# Mutating a nanobody against 4-oxalocrotonate tautomerase

The surface this nanobody covers on 4-oxalocrotonate tautomerase is mostly helical. Two helical stretches present a mix of acidic, basic and hydrophobic side chains, and a loop arginine and the last residue of the chain complete the site.

Target sequence: MTQIKFYGRRDVWSGRRQKMSDTVHGCLNEVWRLPADKRFHRFLLLDAEDLVCPQRSERYLIVEIICFQGRSDEAKRDLIRTLFARAQEELDLPAEDLEIVILESPQVNWGIRGMPGDELALTYPVTV

Starting nanobody: EVQLVESGGGLVQAGGSLRLSCVASGITLESELMAWYRQPPGNERDWVATIARSAAAYADSVKGRFTVSRDNAKNTLYLQMNSLEPEDTATYYCWDIRQRIWGQGTLVTVSS

Structure prediction before any mutation:
């Protein structure tokens, strides 16, 4: 399971939600093999006064990736490096304006479809 | 079968330049997520650069000196290495991120 939160300026990003979502999920599909239909995204768009970001532009974007534990350090580094490259190409977002956090939690810490996450059968790899 | 074959390594003096090639077969490299890694003697593989279609990210140790590019007509990934230092001595590998396939590697030795 992977859950994504996007934090950014409303006046910059409100017309670009689909593009943000496609770019980030495309990276997860390519690097972690997350299925195309397992997309769970939330857009937390903020007024300018609600986002304090010294030495960043109005394009500043925070991507929080909340996922099951189990992927290797190198798989996480590959995703982060890919996200920086794809965001530059597809979102016109320079590296200094993108911050990424991967928040891992053991499968037992999740409640999904009425059960603990460690009782689920998955059709895609969690360890890479 | 997907295969990646590196070439262009060799002995070069510090301050010199080399261009490495990675020729792909069994896949089309256009838009493929690719990376360069290097393995210094007796050490683990270190990340050098990642390239999407055209935009690239680089390790801090090589920024401004190395450039990754591709030639879609030749199905080839390149690593241009300038201002080489002895610390750049390593076996260099290309890596296809989606296919999870390494090339065989090409040795670069930088002498002082």
């Amino acid at each position: 399971m992977t859950q994504i939160k996007f934090y950014g300026r409303r006046d910059v990003w409100s017309g670009r939600r689909q593009k943000m979502s496609d770019t980030v999920h495309g990276c997860l599909n390519e690097v972690w093999r997350l299925p195309a239909d397992k997309r769970f995204h939330r857009f937390l768009l903020l007024d300018a006064e609600d986002l304090v970001c010294p030495q960043r532009s109005e394009r500043y974007l925070i991507v929080e990736i909340i996922c099951f534990q189990g992927r290797s350090d190198e798989a996480k580094r590959d995703l982060i490096r890919t996200l920086f490259a794809r965001a530059q190409e597809e979102l016109d977002l320079p590296a200094e304006d993108l911050e990424i956090v991967i928040l891992e939690s053991p499968q037992v810490n999740w409640g999904i479809r009425g059960m603990p996450g460690d009782e689920l059968a998955l059709t895609y790899p969690v360890t890479v | 079968e997907v295969q990646l074959v590196e070439s262009g390594g060799g002995l070069v003096q510090a301050g010199g330049s080399l261009r490495l090639s990675c020729v792909a077969s069994g896949i089309t490299l256009e838009s493929e997520l690719m990376a360069w890694y290097r393995q210094p003697p007796g050490n683990e593989r270190d990340w050098v650069a990642t390239i999407a279609r055209s935009a690239a990210a680089y390790a801090d140790s090589v920024k401004g000196r190395f450039t990754v590019s591709r030639d879609n007509a030749k199905n080839t990934l390149y690593l241009q290495m300038n201002s080489l230092e002895p610390e750049d001595t390593a076996t260099y590998y290309c890596w296809d991120i989606r296919q999870r396939i390494w090339g065989q590697g090409t040795l670069v030795t930088v002498s002082s």

Every structure and outcome here is a computed view of the interface, and none has been measured in the lab. Numbering runs sequentially along each chain and follows no antibody scheme. Mutations are always in the binder, and each variant is compared with the working design, the best one so far.

## S31H + R53D + A57V

S31H in CDR1, with R53D and A57V in CDR2, is predicted to be strongly beneficial. The starting nanobody has no reliable placement, whereas this variant docks. H31 makes a backbone hydrogen bond to target R86. D53 forms a salt bridge with the same arginine and a backbone hydrogen bond to target E89, despite lying near that residue's like charge. V57 rests against target R81, F84 and A85.

An acid plausibly suits R86 better than another arginine does, and valine offers more hydrophobic surface than alanine, but no mutation can be credited alone. All three enter the working design.

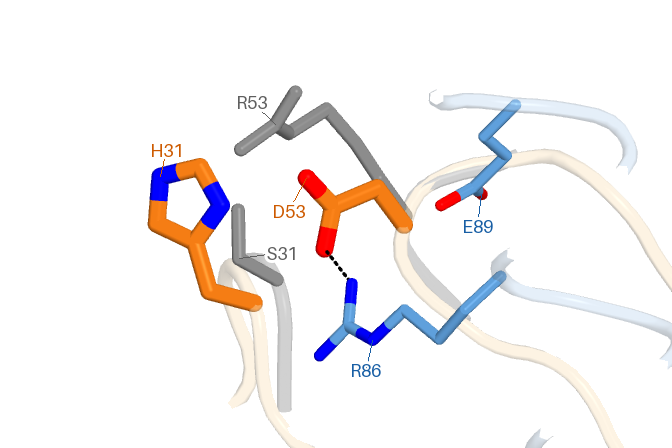
R53D and S31H beside target R86 and E89, with old side chains gray, new ones orange and target residues blue. Dashes in these pictures mark polar contacts in a single prediction; the discussion ignores those that don't recur across predictions.

## D53E + W95T + R100S

D53E in CDR2, with W95T and R100S in CDR3, is predicted to be severely damaging. The variant has no dependable binding mode. Glutamate lengthens the acid paired with target R86, and threonine replaces a tryptophan that only grazes target D78. Serine removes an arginine that hydrogen-bonds to the target's V31 backbone and lies against its R33 and V128. Any of these could be responsible.

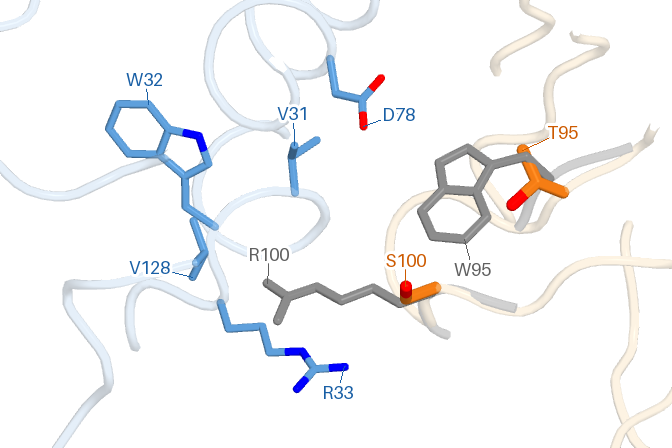
R100S and W95T laid onto the earlier pose, with target V31, R33, D78 and V128.

## R98E

The CDR3 charge reversal R98E is predicted to be deleterious. R98 hydrogen-bonds to target N29 and makes a backbone hydrogen bond to target R33, while E98 merely lies against target E30. Binder W95 gains a hydrogen bond to target D78, but H31 loses its bond to target R86. Giving up the arginine's bonds and setting one acid beside another probably explains the decline.

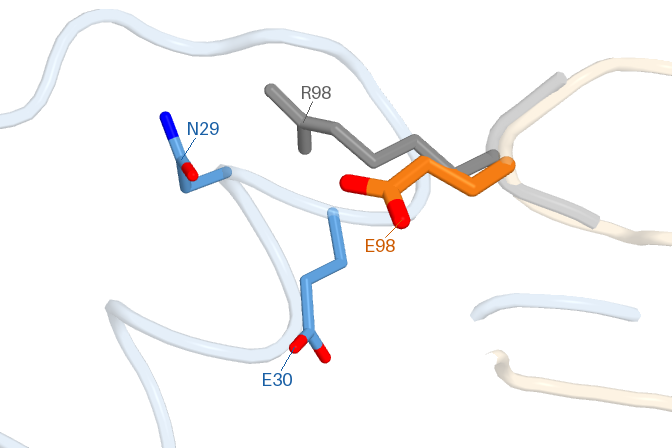
R98E next to target N29 and E30.

## L33Y

In CDR1, L33Y is predicted to be neutral. Leucine touches target E30 and T82. Tyrosine keeps both, reaches target V31 and hydrogen-bonds to target R86, while binder A52 and A55 gain contact with target T82 and A85.

These gains appear to be offset. Binder H31 and D53 lose their hydrogen bond and salt bridge to R86, framework Y37 loses a hydrogen bond to target D78, and binder E32 approaches the like charge of target E30. The working design keeps leucine.

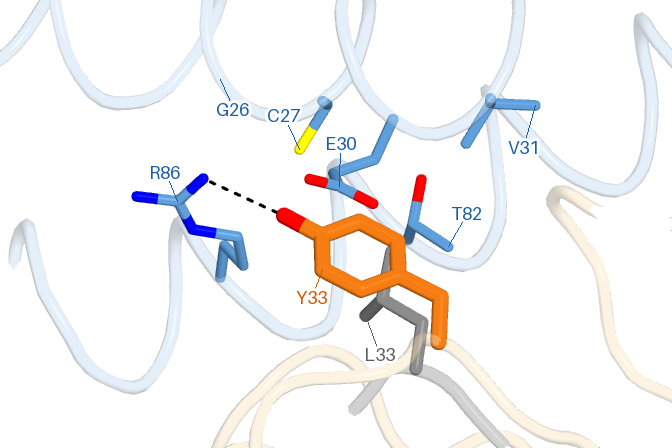
L33Y among target E30, V31, T82 and R86.

## L33F + S54D + A55V

Combining L33F in CDR1 with S54D and A55V in CDR2 is predicted to be highly deleterious. No convincing complex forms. S54 and A55 both make backbone hydrogen bonds to target E89, so an added acid could repel that glutamate and a branched valine could crowd it. Since tyrosine is tolerated at binder position 33, ring size alone is an unlikely explanation.

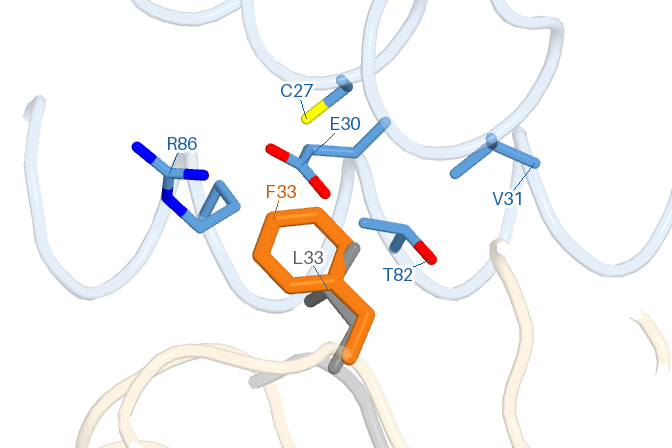
L33F with target E30, V31, T82 and R86.

## A56L

A56L, a single CDR2 mutation, is predicted to be severely damaging. The nanobody loses its defined placement, although A56 has no persistent target contact to give up. The contacts do not explain this, though the loop may need a small residue here to hold its shape.

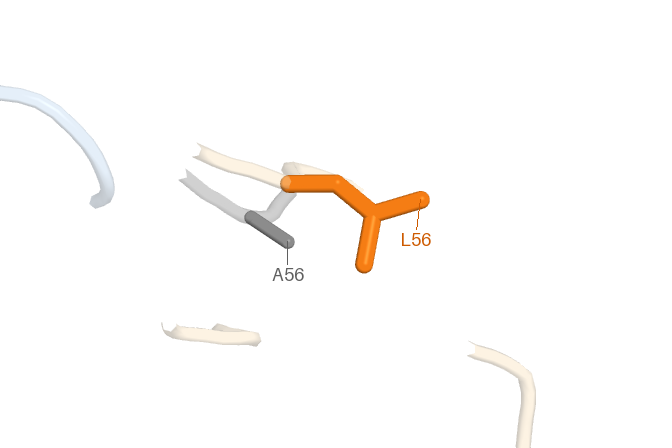
A56L, with no target residue close enough to draw.

## A55W + V57A + R100H

The prediction for A55W and V57A in CDR2, plus R100H in CDR3, is deleterious. The nanobody docks in a different pose. Binder residue 55 leaves target E89, and the tryptophan lies against target E30, T82, A85 and R86, hydrogen-bonding to E30. A57 retains only target A85 from valine's patch. H100 abandons target V31, R33 and V128 for E74 and D78, hydrogen-bonding to the latter. The new contacts apparently fail to repay those lost.

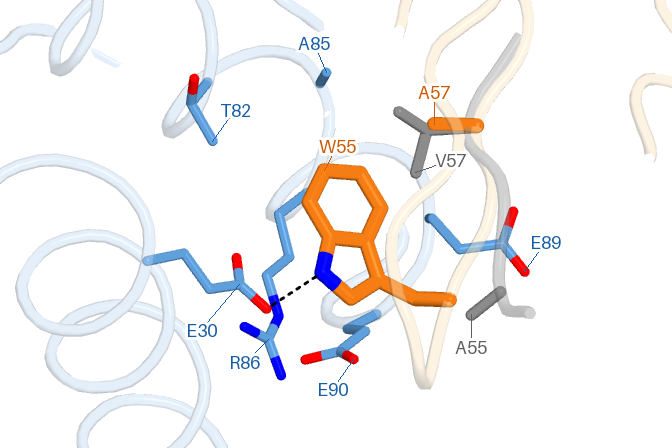
A55W and V57A, with the old binder laid onto the new pose, near target E30, T82, A85, R86 and E89.

## L33W + S54D + R100E

With one mutation in each CDR, L33W + S54D + R100E is predicted to be strongly damaging. The pose becomes uncertain. Tryptophan needs far more room than leucine beside target E30 and T82, and D54 again brings an acid toward target E89. E100 could in principle pair with target R33, but it cannot donate arginine's side-chain hydrogen bonds. The three effects cannot be separated.

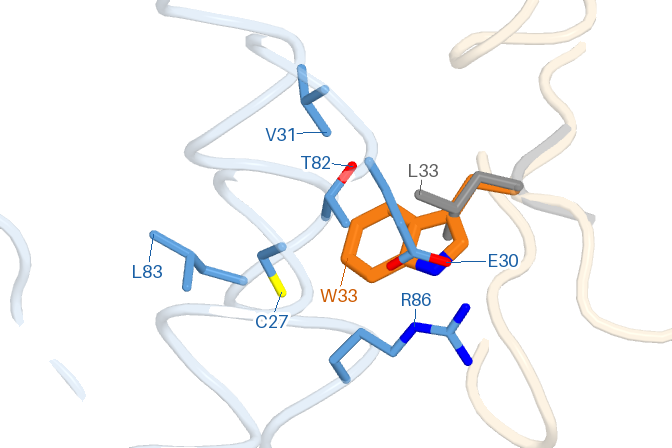
L33W laid onto the earlier pose, among target E30, V31, T82 and R86.

## V57P

On its own, V57P in CDR2 is predicted to be highly deleterious. Valine sits against target R81, F84 and A85, and with proline no stable placement emerges. Proline removes a backbone NH and restricts backbone angles, so it may distort the end of CDR2 as well as alter the hydrophobic fit.

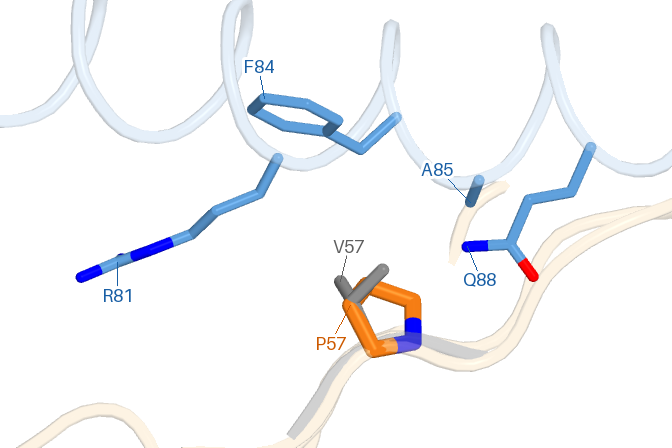
V57P laid onto the earlier pose, facing target R81, F84, A85 and Q88.

## T50S + D53P + R100K

T50S and D53P in CDR2, together with R100K in CDR3, are predicted to be severely damaging. The docking is unreliable. T50 only brushes target R81 and T82, so serine gives up little directly. Proline, however, removes the acid paired with target R86 and constrains a backbone that bonds to target E89. Lysine keeps R100's charge without its flat guanidinium group. D53P is a reasonable suspect, but is not isolated.

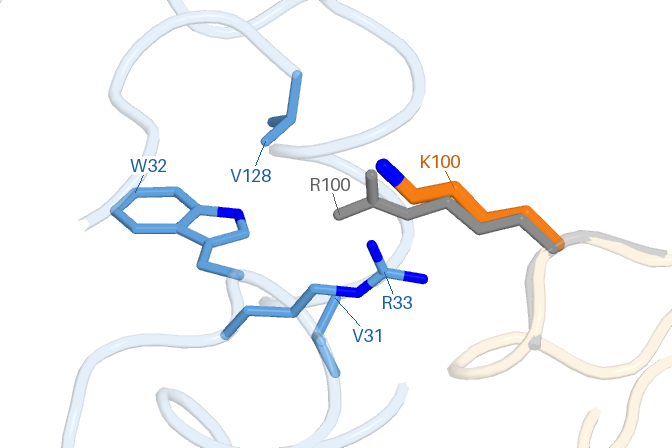
R100K laid onto the earlier pose, near target V31, W32, R33 and V128.

## T50E + I97S + R98Q

A strongly deleterious outcome is predicted for T50E in CDR2 with I97S and R98Q in CDR3. The variant finds no clear position on the target. Serine strips away I97's hydrophobic contact with target V31, glutamine shortens and neutralizes the side chain that reaches target N29, and E50 adds charge near target R81 and T82. Weakening adjacent CDR3 contacts may be much of the cost.

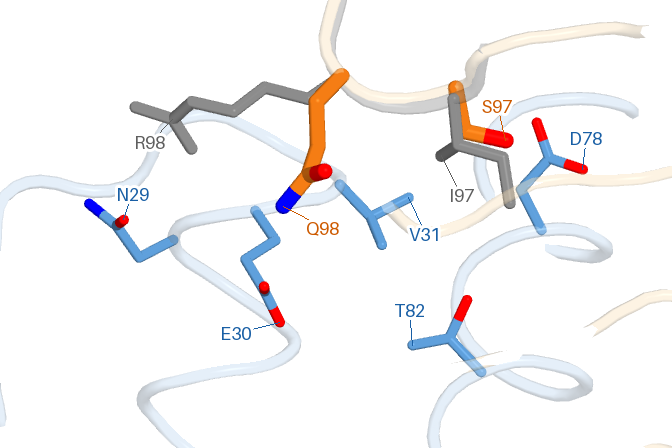
I97S and R98Q laid onto the earlier pose, with target N29, E30, V31, D78 and T82.

## L33F + T50S + A55S

L33F in CDR1, joined by T50S and A55S in CDR2, is predicted to be very damaging. Again the complex is poorly defined. The changes look modest: a ring beside target E30 and T82, a methyl removed near target R81, and a hydroxyl added beside target E89. The earlier contacts point to no obvious culprit.

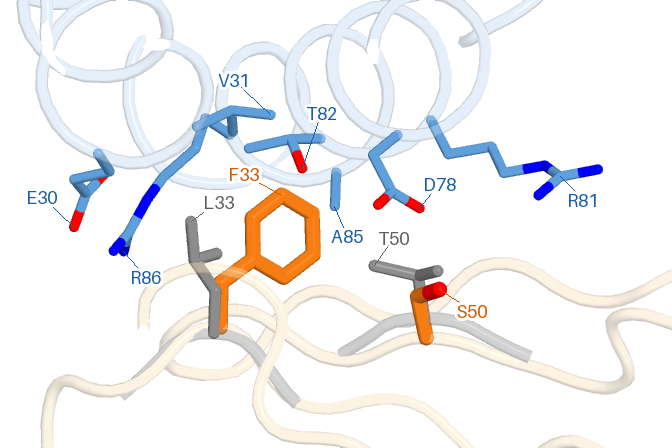
L33F and T50S laid onto the earlier pose, near target E30, R81, T82 and R86.

## Q99K

For Q99K in CDR3, the prediction is strongly deleterious. Glutamine only skims target R33, yet lysine leaves the nanobody without a credible pose. A positive charge between binder R98 and R100, close to a target arginine, may be repulsive, although so slight a contact is thin evidence.

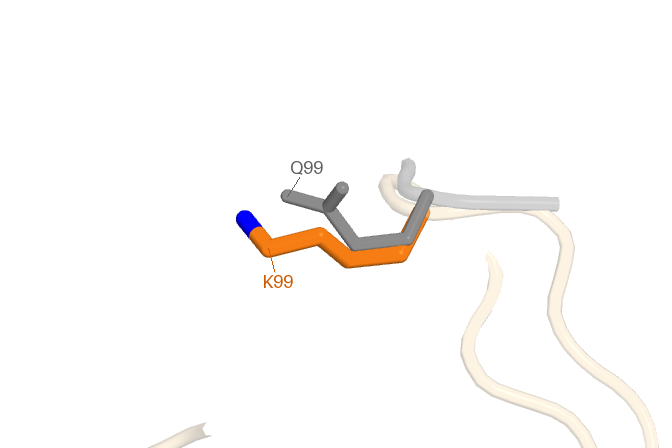
Q99K, with no target residue near enough to be shown.

## L33H + V57Q + W95N

L33H + V57Q + W95N, spread across the three CDRs, is predicted to be severely damaging. No settled pose remains. Each mutation makes a hydrophobic position polar: L33 against target E30 and T82, V57 against target R81, F84 and A85, and W95 at the fringe of target D78. Lost nonpolar packing is a plausible shared cause.

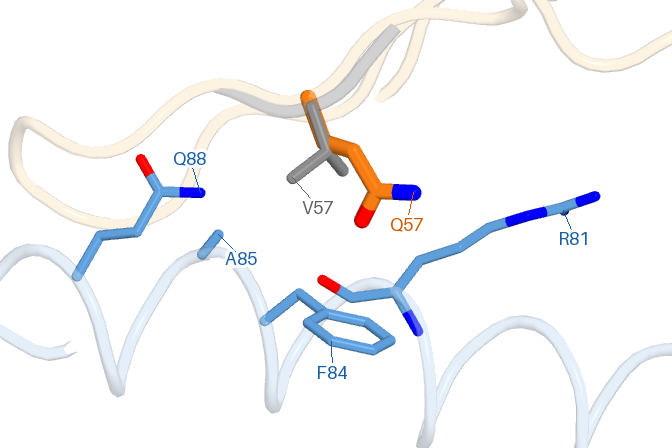
V57Q laid onto the earlier pose, facing target R81, F84, A85 and Q88.

## I97Y

In CDR3, I97Y is predicted to be advantageous. Isoleucine touches only target V31, while tyrosine also reaches target D78 and T82, spanning both helical stretches. Its longer, partly polar side chain probably suits this mixed surface.

Elsewhere, binder L33 gains contact with target R86 and T50 with target R81, while binder E32 nears the like charge of target E30. V57 loses R81, and D53 loses both its R86 salt bridge and its backbone bond to target E89, so neither bond seems essential. Y97 joins the working design.

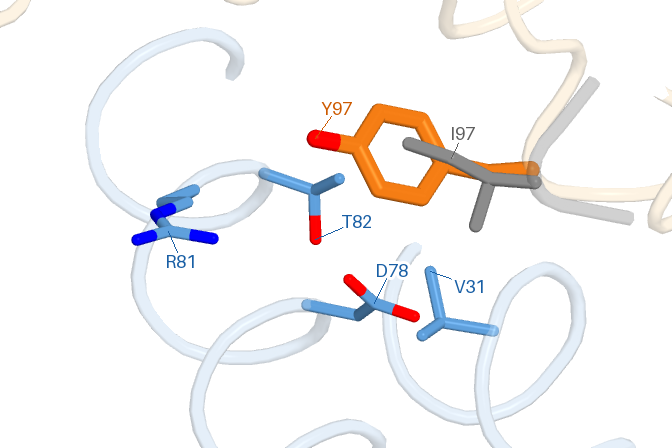
I97Y with target V31, D78, R81 and T82.

## S54A + Y97G + R100F

S54A in CDR2, with Y97G and R100F in CDR3, is predicted to be highly deleterious. The placement is no longer trustworthy. Alanine lacks the hydroxyl with which S54 now hydrogen-bonds to target E89, glycine removes the ring against target V31, D78 and T82, and phenylalanine cannot reproduce R100's bond to the V31 backbone. The losses probably compound.

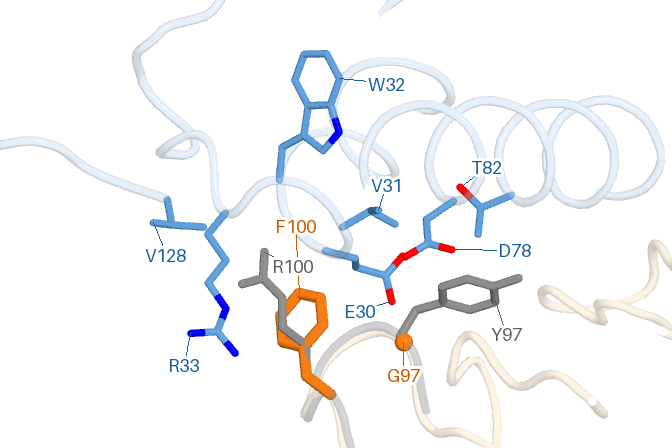
R100F and Y97G laid onto the earlier pose, with target V31, R33, D78, T82 and V128.

## I51V

The conservative CDR2 mutation I51V is predicted to be beneficial. Both side chains make only glancing contact with target A85, and framework Y37 loses its hydrogen bond to target D78. The contacts do not account for the gain, which might reflect how CDR2 settles against the nanobody's core. V51 is carried forward.

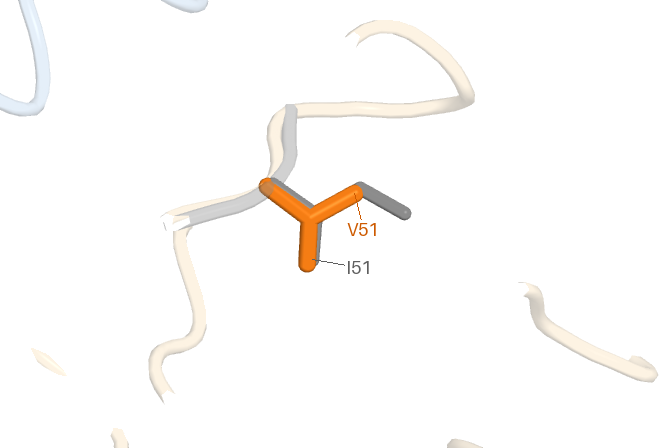
I51V, with no target residue within drawing range.

## The final design

The best design overall carries S31H + I51V + R53D + A57V + I97Y. Together these are predicted to be strongly advantageous relative to the start, and the modelled interface is well defined.

Final nanobody: EVQLVESGGGLVQAGGSLRLSCVASGITLEHELMAWYRQPPGNERDWVATVADSAAVYADSVKGRFTVSRDNAKNTLYLQMNSLEPEDTATYYCWDYRQRIWGQGTLVTVSS

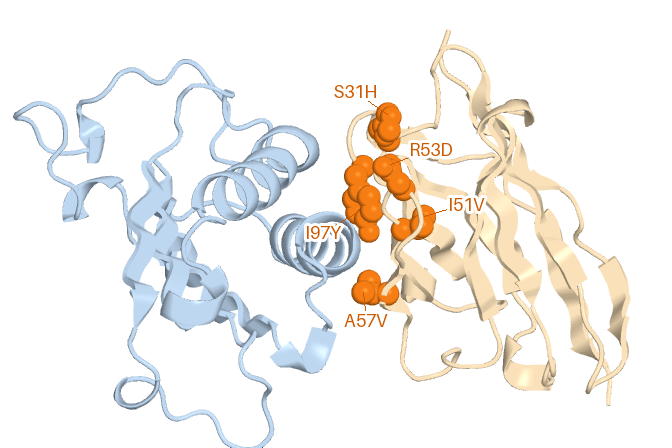
The whole final complex, with the target pale blue, the binder pale orange and side chains that differ from the start as orange spheres.

## What this target wants from a binder

Along the target helix from D78 to E89, the predictions favor a compact CDR2. Binder A52 lies against target A85, R86 and E89, S54 and A55 hydrogen-bond to E89, and the A56 backbone bonds to Q88. Hydrophobic V57 meets target F84, while T50 and framework W47 cover target R81. Valine is favored over isoleucine at binder position 51. D53 stays beside E89, though without its earlier salt bridge.

Between the helical stretches, the predictions favor sizeable packing residues: leucine or tyrosine at binder position 33, against target E30, T82 and R86, and tyrosine at 97, against target D78 and T82. Binder H31 adds a backbone bond to R86.

At the other edge, they favor arginine at binder position 98, which hydrogen-bonds to target N29 and R33 and finally forms a salt bridge with target E30. R100 bonds to the target's V31 backbone and lies along its R33 and V128. Every variant replacing R100 fares worse, but always alongside other mutations.

The clearest predicted liabilities are leucine at binder position 56, proline at 57, glutamate at 98 and lysine at 99. An acid at 54 and polar replacements for the hydrophobic contacts also look unfavorable, on the weaker evidence of combined mutations.